The target is an XRE family transcriptional regulator from Bifidobacterium pseudolongum.

Target sequence: MSKPTQLSETEKGVRDFIRAQMGLHGENGFSLSKKTGRSYTYTRERVEGLRAWTIADVDTLSALWGIPVLEFFSQAVKLR

The starting binder was a nanobody with this sequence: EVQLVESGGGLVQTGGSLRLSCTASGSTLRIGGAGWYRQVPGTQYELVAGISEEGTINYEDSVKGRFTISRDNAKNTLYLQMNSLKPEDTGMYYCAGRRRGSYRISWGQGTQVTVSS

Computed backbone of the complex, before any changes:
Amino acid sequence: MSKPTQLSETEKGVRDFIRAQMGLHGENGFSLSKKTGRSYTYTRERVEGLRAWTIADVDTLSALWGIPVLEFFSQAVKLR
Amino acid sequence: EVQLVESGGGLVQTGGSLRLSCTASGSTLRIGGAGWYRQVPGTQYELVAGISEEGTINYEDSVKGRFTISRDNAKNTLYLQMNSLKPEDTGMYYCAGRRRGSYRISWGQGTQVTVSS
């Protein structure tokens, strides 16, 4: 059964920034999962906000999209 | 100094249609990725529809078959045709875009869409 997981404000910002970048790169949960090497379920749960993206996930997406990690967080924080 | 301006929102009854427009200064909507996002008050931003730099189009599952994203490169304008509107489509709709080679996302100020039952 689902766990009562609450994302922090920064974790929400990271989720929202990733969703925004997905739209602008033409990614959905399935295509993103293929490019990151994570399962579809892992990816869907983070895209939907049921689980937080980890810092390692940010490293992976930073490399995938060519976004410096510091900029990634800077823009994510602005979306909180 | 990209500015994005949305228009076309409003109040409409269930089953109705609206067409949203988003016009940009510069080339953000012509050659980069662009998309429409929405937020219901108190909730997270959700992608509604996006067009990638390569032209790949994605829709959120709940709007597939009802909404159509397109862009007019000559006018540097992004459109969202919304048909068969439902109350759950109510929210603030934002245009977003990025230039090729840029990781910065430019956002519009949003346009309200309200679907009454």

The site on the target is mostly helical, with one stretch running from Arg15 to His25 and another from Trp65 to Leu79. Residues are numbered sequentially along each chain, not by an antibody scheme. All structures were modeled, and every binding outcome is a prediction drawn from those models rather than a measurement.

## Design 1

Ile51→Gln/Ser52→His changed the binder's CDR2, where Ile51 grazed target Gly23 and Leu24, and Ser52 rested on target His25. Predicted affinity fell relative to the start. No reliable pose emerged, so contacts could not explain the loss.

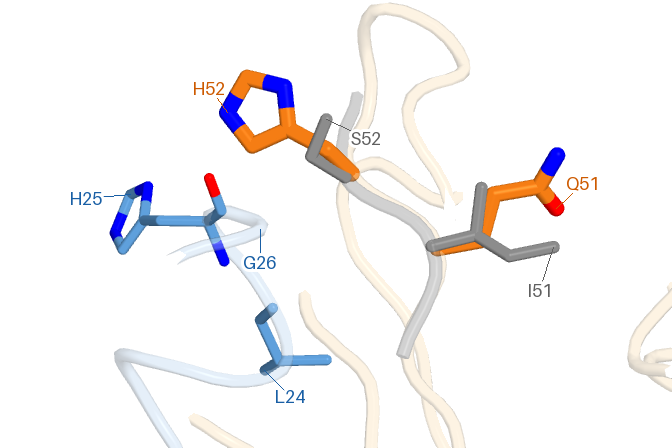
Ile51→Gln/Ser52→His near target Leu24, His25 and Gly26, with old side chains gray, new ones orange and target residues blue. In every panel, a dashed line is a polar contact in that particular model; a bond that most other predictions lack is treated as absent in the text.

## Design 2

Ile51→Leu/Ile105→Thr paired a marginal contact with a central one: CDR3's Ile105 lay against target Phe17, Ala20, Gln21 and Leu24, its backbone hydrogen-bonded to Gln75. Predicted affinity fell, and the start remained the current lead. Leu51 stayed marginal, while Thr105 hydrogen-bonded to target Gln21 and Gln75 but lost the packing. Polar bonds were probably poor compensation on this largely nonpolar patch.

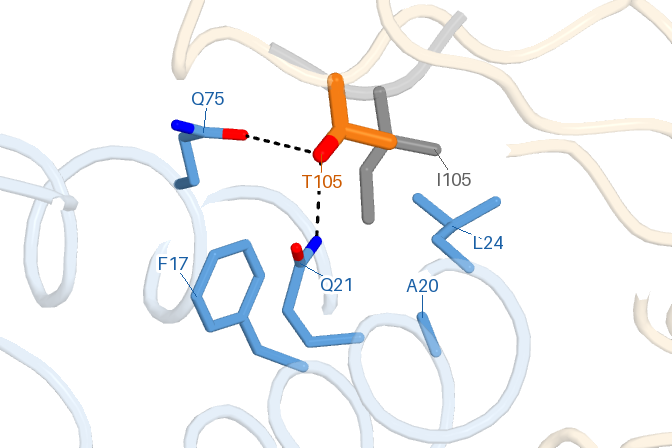
Ile105→Thr among target Phe17, Ala20, Gln21, Leu24 and Gln75.

## Design 3

Gly50→Thr/Arg98→Val replaced a CDR2 glycine that skimmed target Gly23 and a CDR3 arginine lying on target Leu24. Predicted affinity rose, making this the current lead. Thr50 packed against target Gly23 and hydrogen-bonded to its backbone, Val98 kept the Leu24 contact, and binder Ser102 and Tyr103 now engaged target His25. Filling the space beside a glycine or matching leucine with a nonpolar partner may have helped, but neither substitution was isolated.

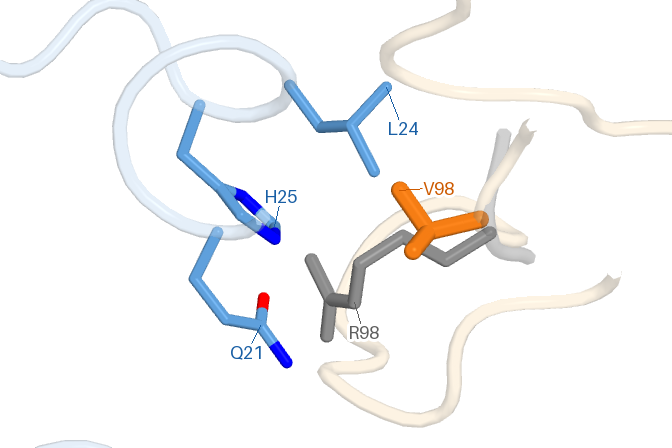
Arg98→Val beside target Gln21, Leu24 and His25.

## Design 4

Ser102→His/Tyr103→Val altered two CDR3 residues whose backbones hydrogen-bonded to target His25 and Gln21, respectively. The tyrosine also pressed against target Gln21, His25, Trp65 and Ile67. A steep fall in predicted affinity followed. The model settled on no dependable pose, though valine was plausibly too short to cover the ring's surface.

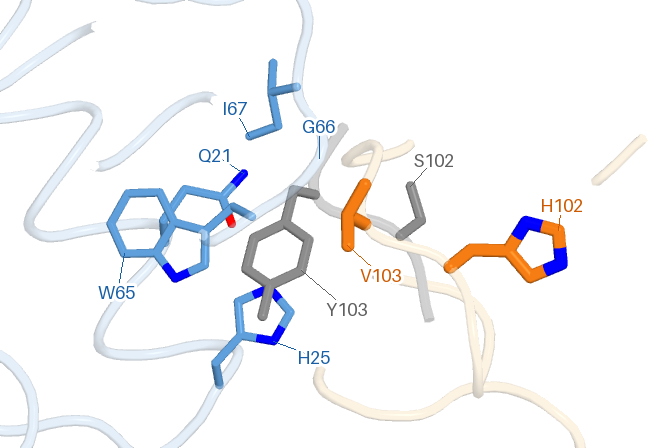
Ser102→His/Tyr103→Val near target Gln21, His25, Trp65 and Ile67.

## Design 5

Val98→Phe/Arg104→His changed the valine on target Leu24 and a CDR3 arginine salt-bridged to target Glu71. Predicted affinity fell sharply. Phe98 touched target Leu24 and His25, His104 hydrogen-bonded to Glu71 and leaned on Gln75, and binder Ser102 lost its bond to His25. The missing charge pair, the added bulk at 98, or both could have been responsible.

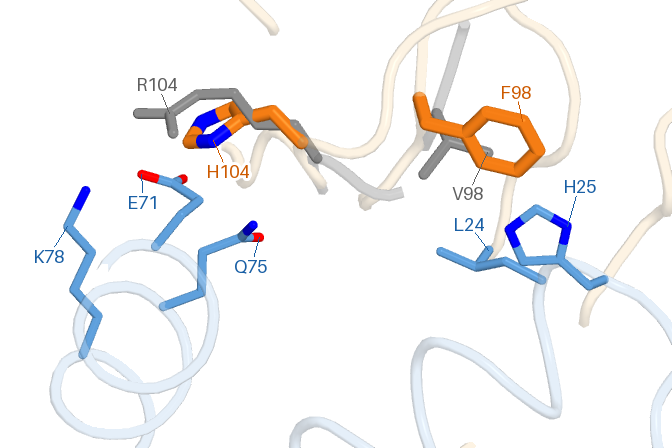
Val98→Phe/Arg104→His with target Leu24, His25, Glu71 and Gln75.

## Design 6

Tyr103→Asn alone removed the ring that spanned target Gln21, His25, Trp65 and Ile67. Predicted affinity fell far below the current lead's. With no trustworthy pose, the new contacts were unknown, but a small polar amide probably could not replace broad aromatic packing.

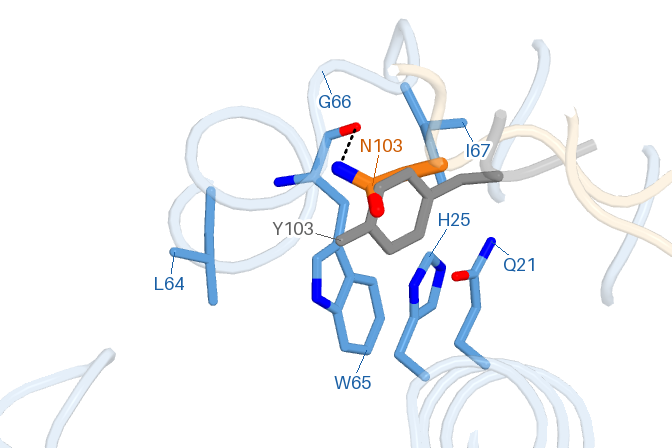
Tyr103→Asn near target Gln21, His25, Trp65 and Ile67.

## Design 7

Ser102→Thr/Ile105→Leu changed the serine whose backbone bonded to target His25 and the isoleucine seated on target Phe17, Gln21 and Leu24. The fall in predicted affinity was large, and the binder could not be placed reliably. Both substitutions preserved chemical character while altering branching, which suggested that shape mattered at one or both positions.

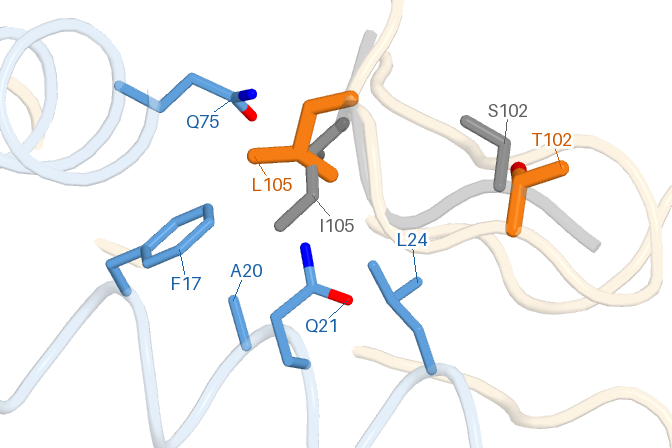
Ser102→Thr/Ile105→Leu with target Phe17, Ala20, Gln21 and Leu24.

## Design 8

Ser52→Tyr/Ile105→Thr enlarged the serine beside target His25 and put a polar residue where isoleucine met target Phe17, Gln21 and Leu24. Predicted affinity fell heavily, leaving the pose uncertain. Thr105 had accompanied a milder loss in design 2, so the tyrosine may have added crowding, although the backgrounds differed.

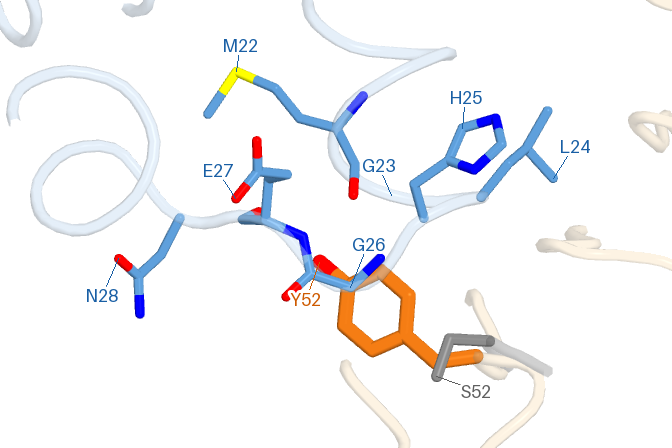
Ser52→Tyr laid onto the earlier design's pose, near target Gly23, Leu24, His25 and Gly26.

## Design 9

Gly33→Asn/Ala34→Tyr enlarged two CDR1 residues that only brushed target Leu24. Predicted affinity rose, and this became the current lead. Asn33 hydrogen-bonded to Leu24's backbone, while Tyr34 remained peripheral. The pose shifted: the binder's framework Tyr37 gained packing and a hydrogen bond with Leu24, as Thr50 and Val98 lost packing. The new bonds to the target backbone may explain the gain, though neither substitution could be credited alone.

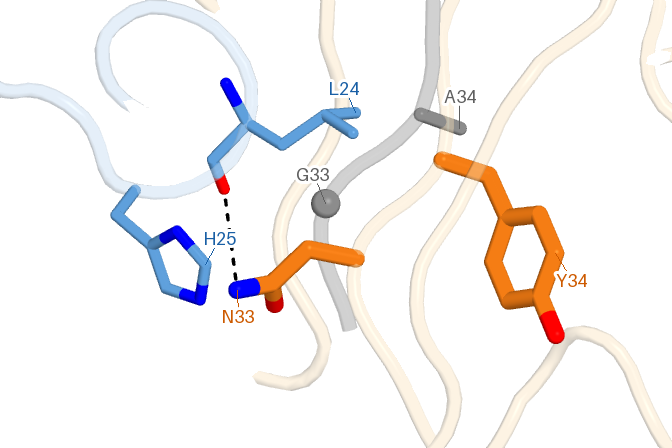
Gly33→Asn/Ala34→Tyr beside target Leu24 and His25.

## Design 10

Arg104→Trp replaced the arginine that paired with target Glu71, touched Gln75 and sat near the like-charged Lys78. Predicted affinity fell steeply. Tryptophan found no lasting contact, and binder Tyr103 lost its backbone bond to target Gln21. The salt bridge apparently outweighed any repulsion from the lysine.

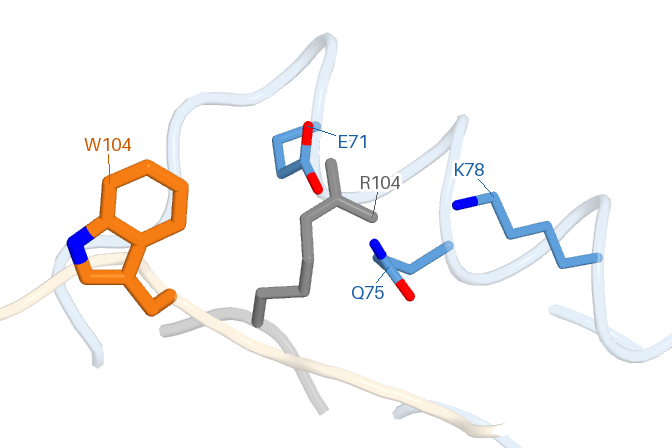
Arg104→Trp near target Glu71, Gln75 and Lys78.

## Design 11

Ile105→Asn changed only the residue covering target Phe17, Ala20, Gln21 and Leu24. The result was a large fall in predicted affinity. Asn105 kept the backbone bond to target Gln75 and added a hydrogen bond to Gln21, but the packing vanished. As with threonine, lost nonpolar contact was the likely cost.

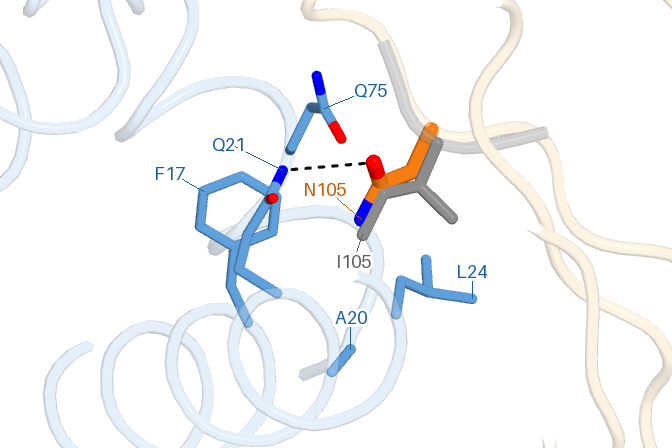
Ile105→Asn among target Phe17, Ala20, Gln21, Leu24 and Gln75.

## Design 12

Gly35→Phe added a ring to a CDR1 position that scarcely reached target Leu24. Predicted affinity fell sharply. No credible pose was available to show why, but there may have been no room for so large a side chain.

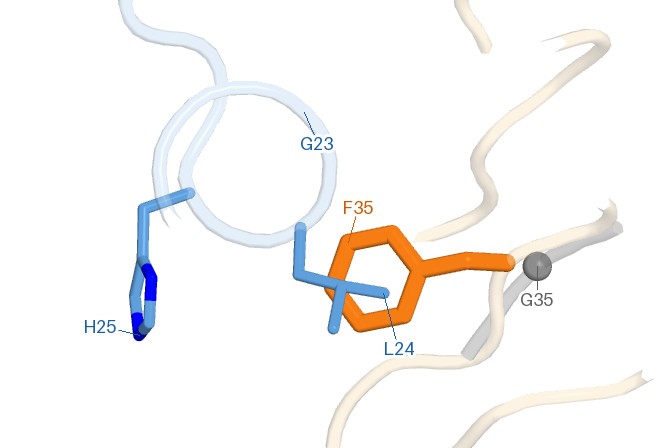
Gly35→Phe laid onto the earlier design's pose, near target Gly23, Leu24 and His25.

## Design 13

Tyr34→Lys/Val98→Ile altered two residues in faint contact with target Leu24, the valine also skimming Gln21 and His25. Predicted affinity fell. Lys34 stayed peripheral, binder Ile98 and Asn33 gained packing on Leu24, and framework Gln44 lost its packing on target Arg19. These mixed changes did not clearly explain the outcome.

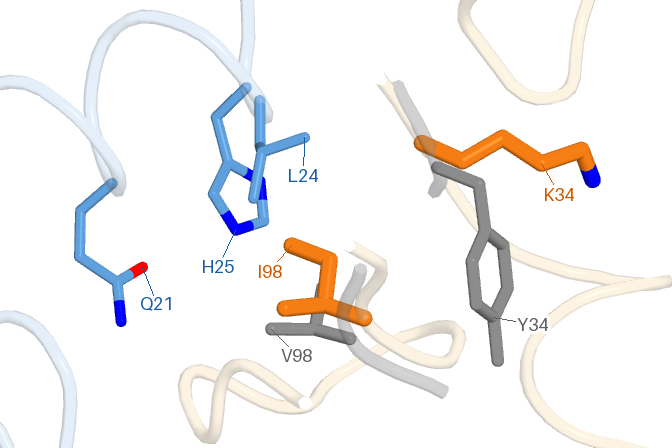
Tyr34→Lys/Val98→Ile with target Gln21, Leu24 and His25.

## Design 14

Ala96→Tyr enlarged a residue at the base of CDR3 that just grazed target Leu24. Predicted affinity fell a long way. Tyr96 packed against target Ala20 and Leu24, but binder Tyr37 lost both its packing and its hydrogen bond with Leu24. The new ring seemed to compete with an existing one for the same surface.

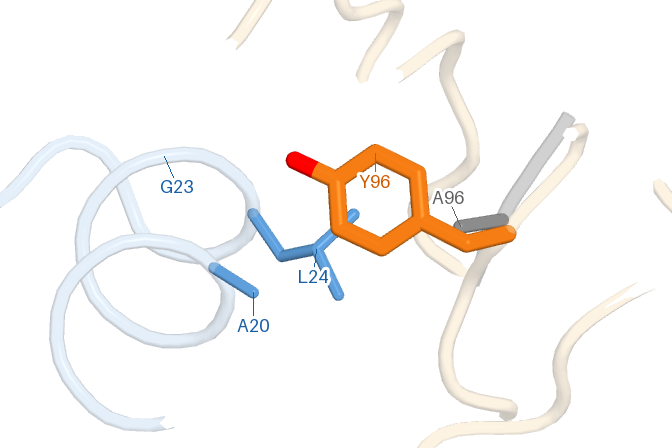
Ala96→Tyr beside target Ala20, Gly23 and Leu24.

## Design 15

Val98→Phe/Tyr103→Leu changed the valine skimming target Leu24 and the tyrosine that, in the current lead, lay on target Ile67, Pro68 and Glu71. A large fall in predicted affinity resulted. Phe98 reached target Leu24 and His25, while Leu103 retained only a backbone bond to Gln75. Losing the tyrosine's packing was a likely cause, though Phe98 may have contributed.

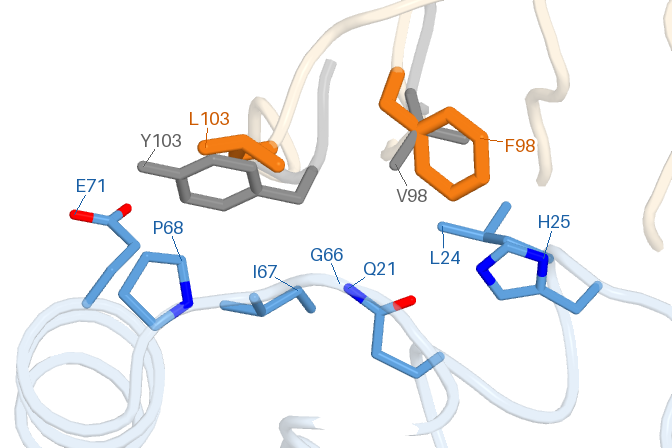
Val98→Phe/Tyr103→Leu with target Leu24, His25, Ile67, Pro68 and Glu71.

## Design 16

Val98→Ser put a small polar residue where valine lightly touched target Gln21, Leu24 and His25. Predicted affinity fell. Ser98 brushed only Leu24, and binder Gln44 lost its packing on target Arg19. Even light nonpolar contact may have been useful here.

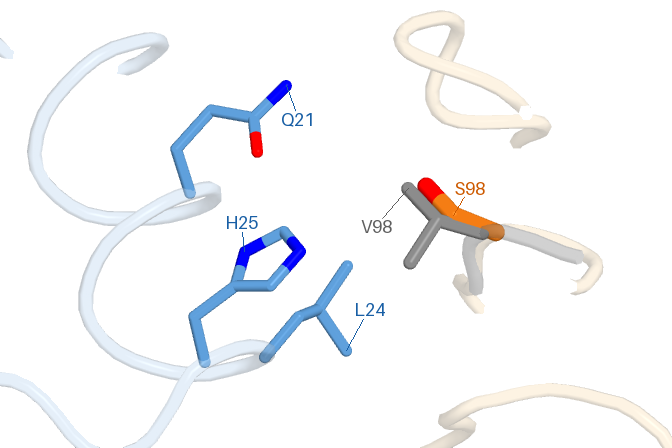
Val98→Ser near target Gln21, Leu24 and His25.

## Design 17

Gly32→Ala added a methyl group to a CDR1 residue with no persistent target contact. Predicted affinity rose, and the design took over as the current lead. Ala32 made no stable contact either. Elsewhere, binder Thr50 and Val98 regained packing and Tyr45 gained a backbone bond to target Asp16, while Tyr37, Gln44 and Leu47 each lost a contact. The benefit was presumably indirect, perhaps from a less flexible loop.

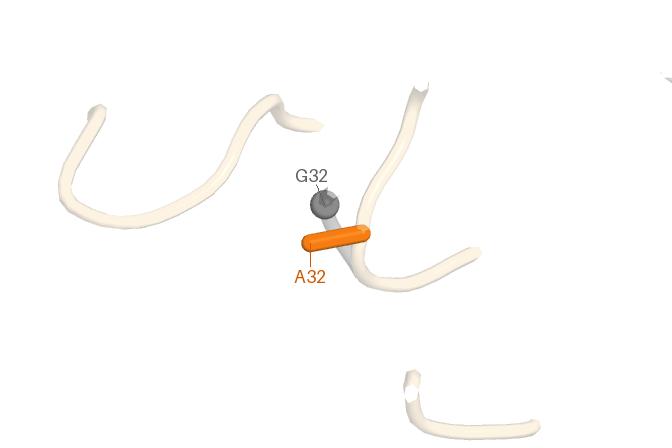
Gly32→Ala, with no target residue close enough to be drawn.

## Design 18

Tyr34→Lys/Ile105→Thr replaced the tyrosine at the edge of target Leu24 and the isoleucine on target Phe17, Ala20, Gln21 and Leu24. Predicted affinity fell steeply, with no convincing pose. This fitted a need for nonpolar packing at 105, although the lysine's share could not be separated.

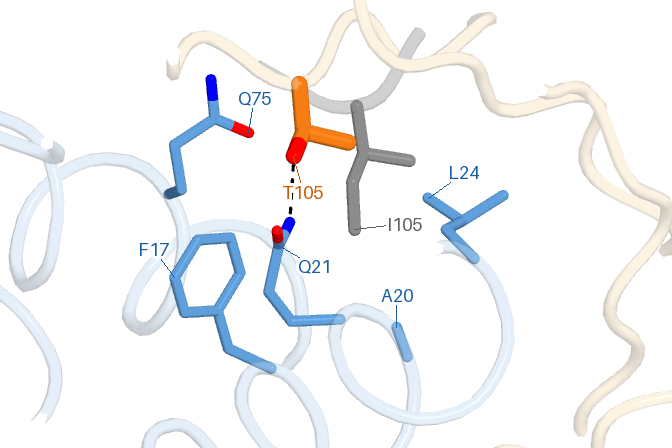
Ile105→Thr with target Phe17, Ala20, Gln21, Leu24 and Gln75.

## What the predictions favor

Design 17 was the best overall, with predicted affinity far above the start's and a confidently modeled interface. It carried Gly32→Ala/Gly33→Asn/Ala34→Tyr/Gly50→Thr/Arg98→Val.

Final sequence: EVQLVESGGGLVQTGGSLRLSCTASGSTLRIANYGWYRQVPGTQYELVATISEEGTINYEDSVKGRFTISRDNAKNTLYLQMNSLKPEDTGMYYCAGVRRGSYRISWGQGTQVTVSS

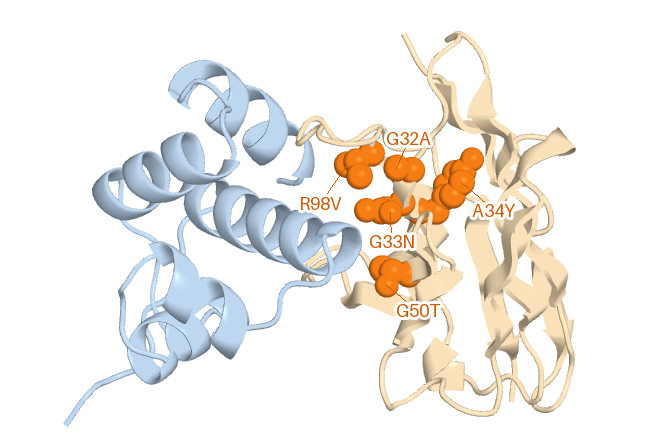
The final complex, with the target pale blue, the binder pale orange and side chains that differ from the start as orange spheres.

The predictions favor keeping three CDR3 residues at the heart of the interface. Binder position 103 suits an aromatic tyrosine across target Gln21, His25, Trp65 and Ile67. Position 104 suits a positive arginine opposite Glu71, and 105 a nonpolar isoleucine on Phe17, Ala20, Gln21 and Leu24. The binder's framework residues Tyr37, Gln44, Tyr45 and Trp107 added contacts with target Arg15, Asp16, Ala20 and Leu79, but were never varied.

Around that core, the models favor a compact valine at binder position 98 and alanine at 32. Asn33 and Thr50 appear suited to the target backbone at Leu24 and Gly23, though each arrived with a second substitution. The predictions argue against bulky rings at 35, 96 and possibly 98, against removing the charge at 104, and against trading the packing at 103 or 105 for small polar side chains.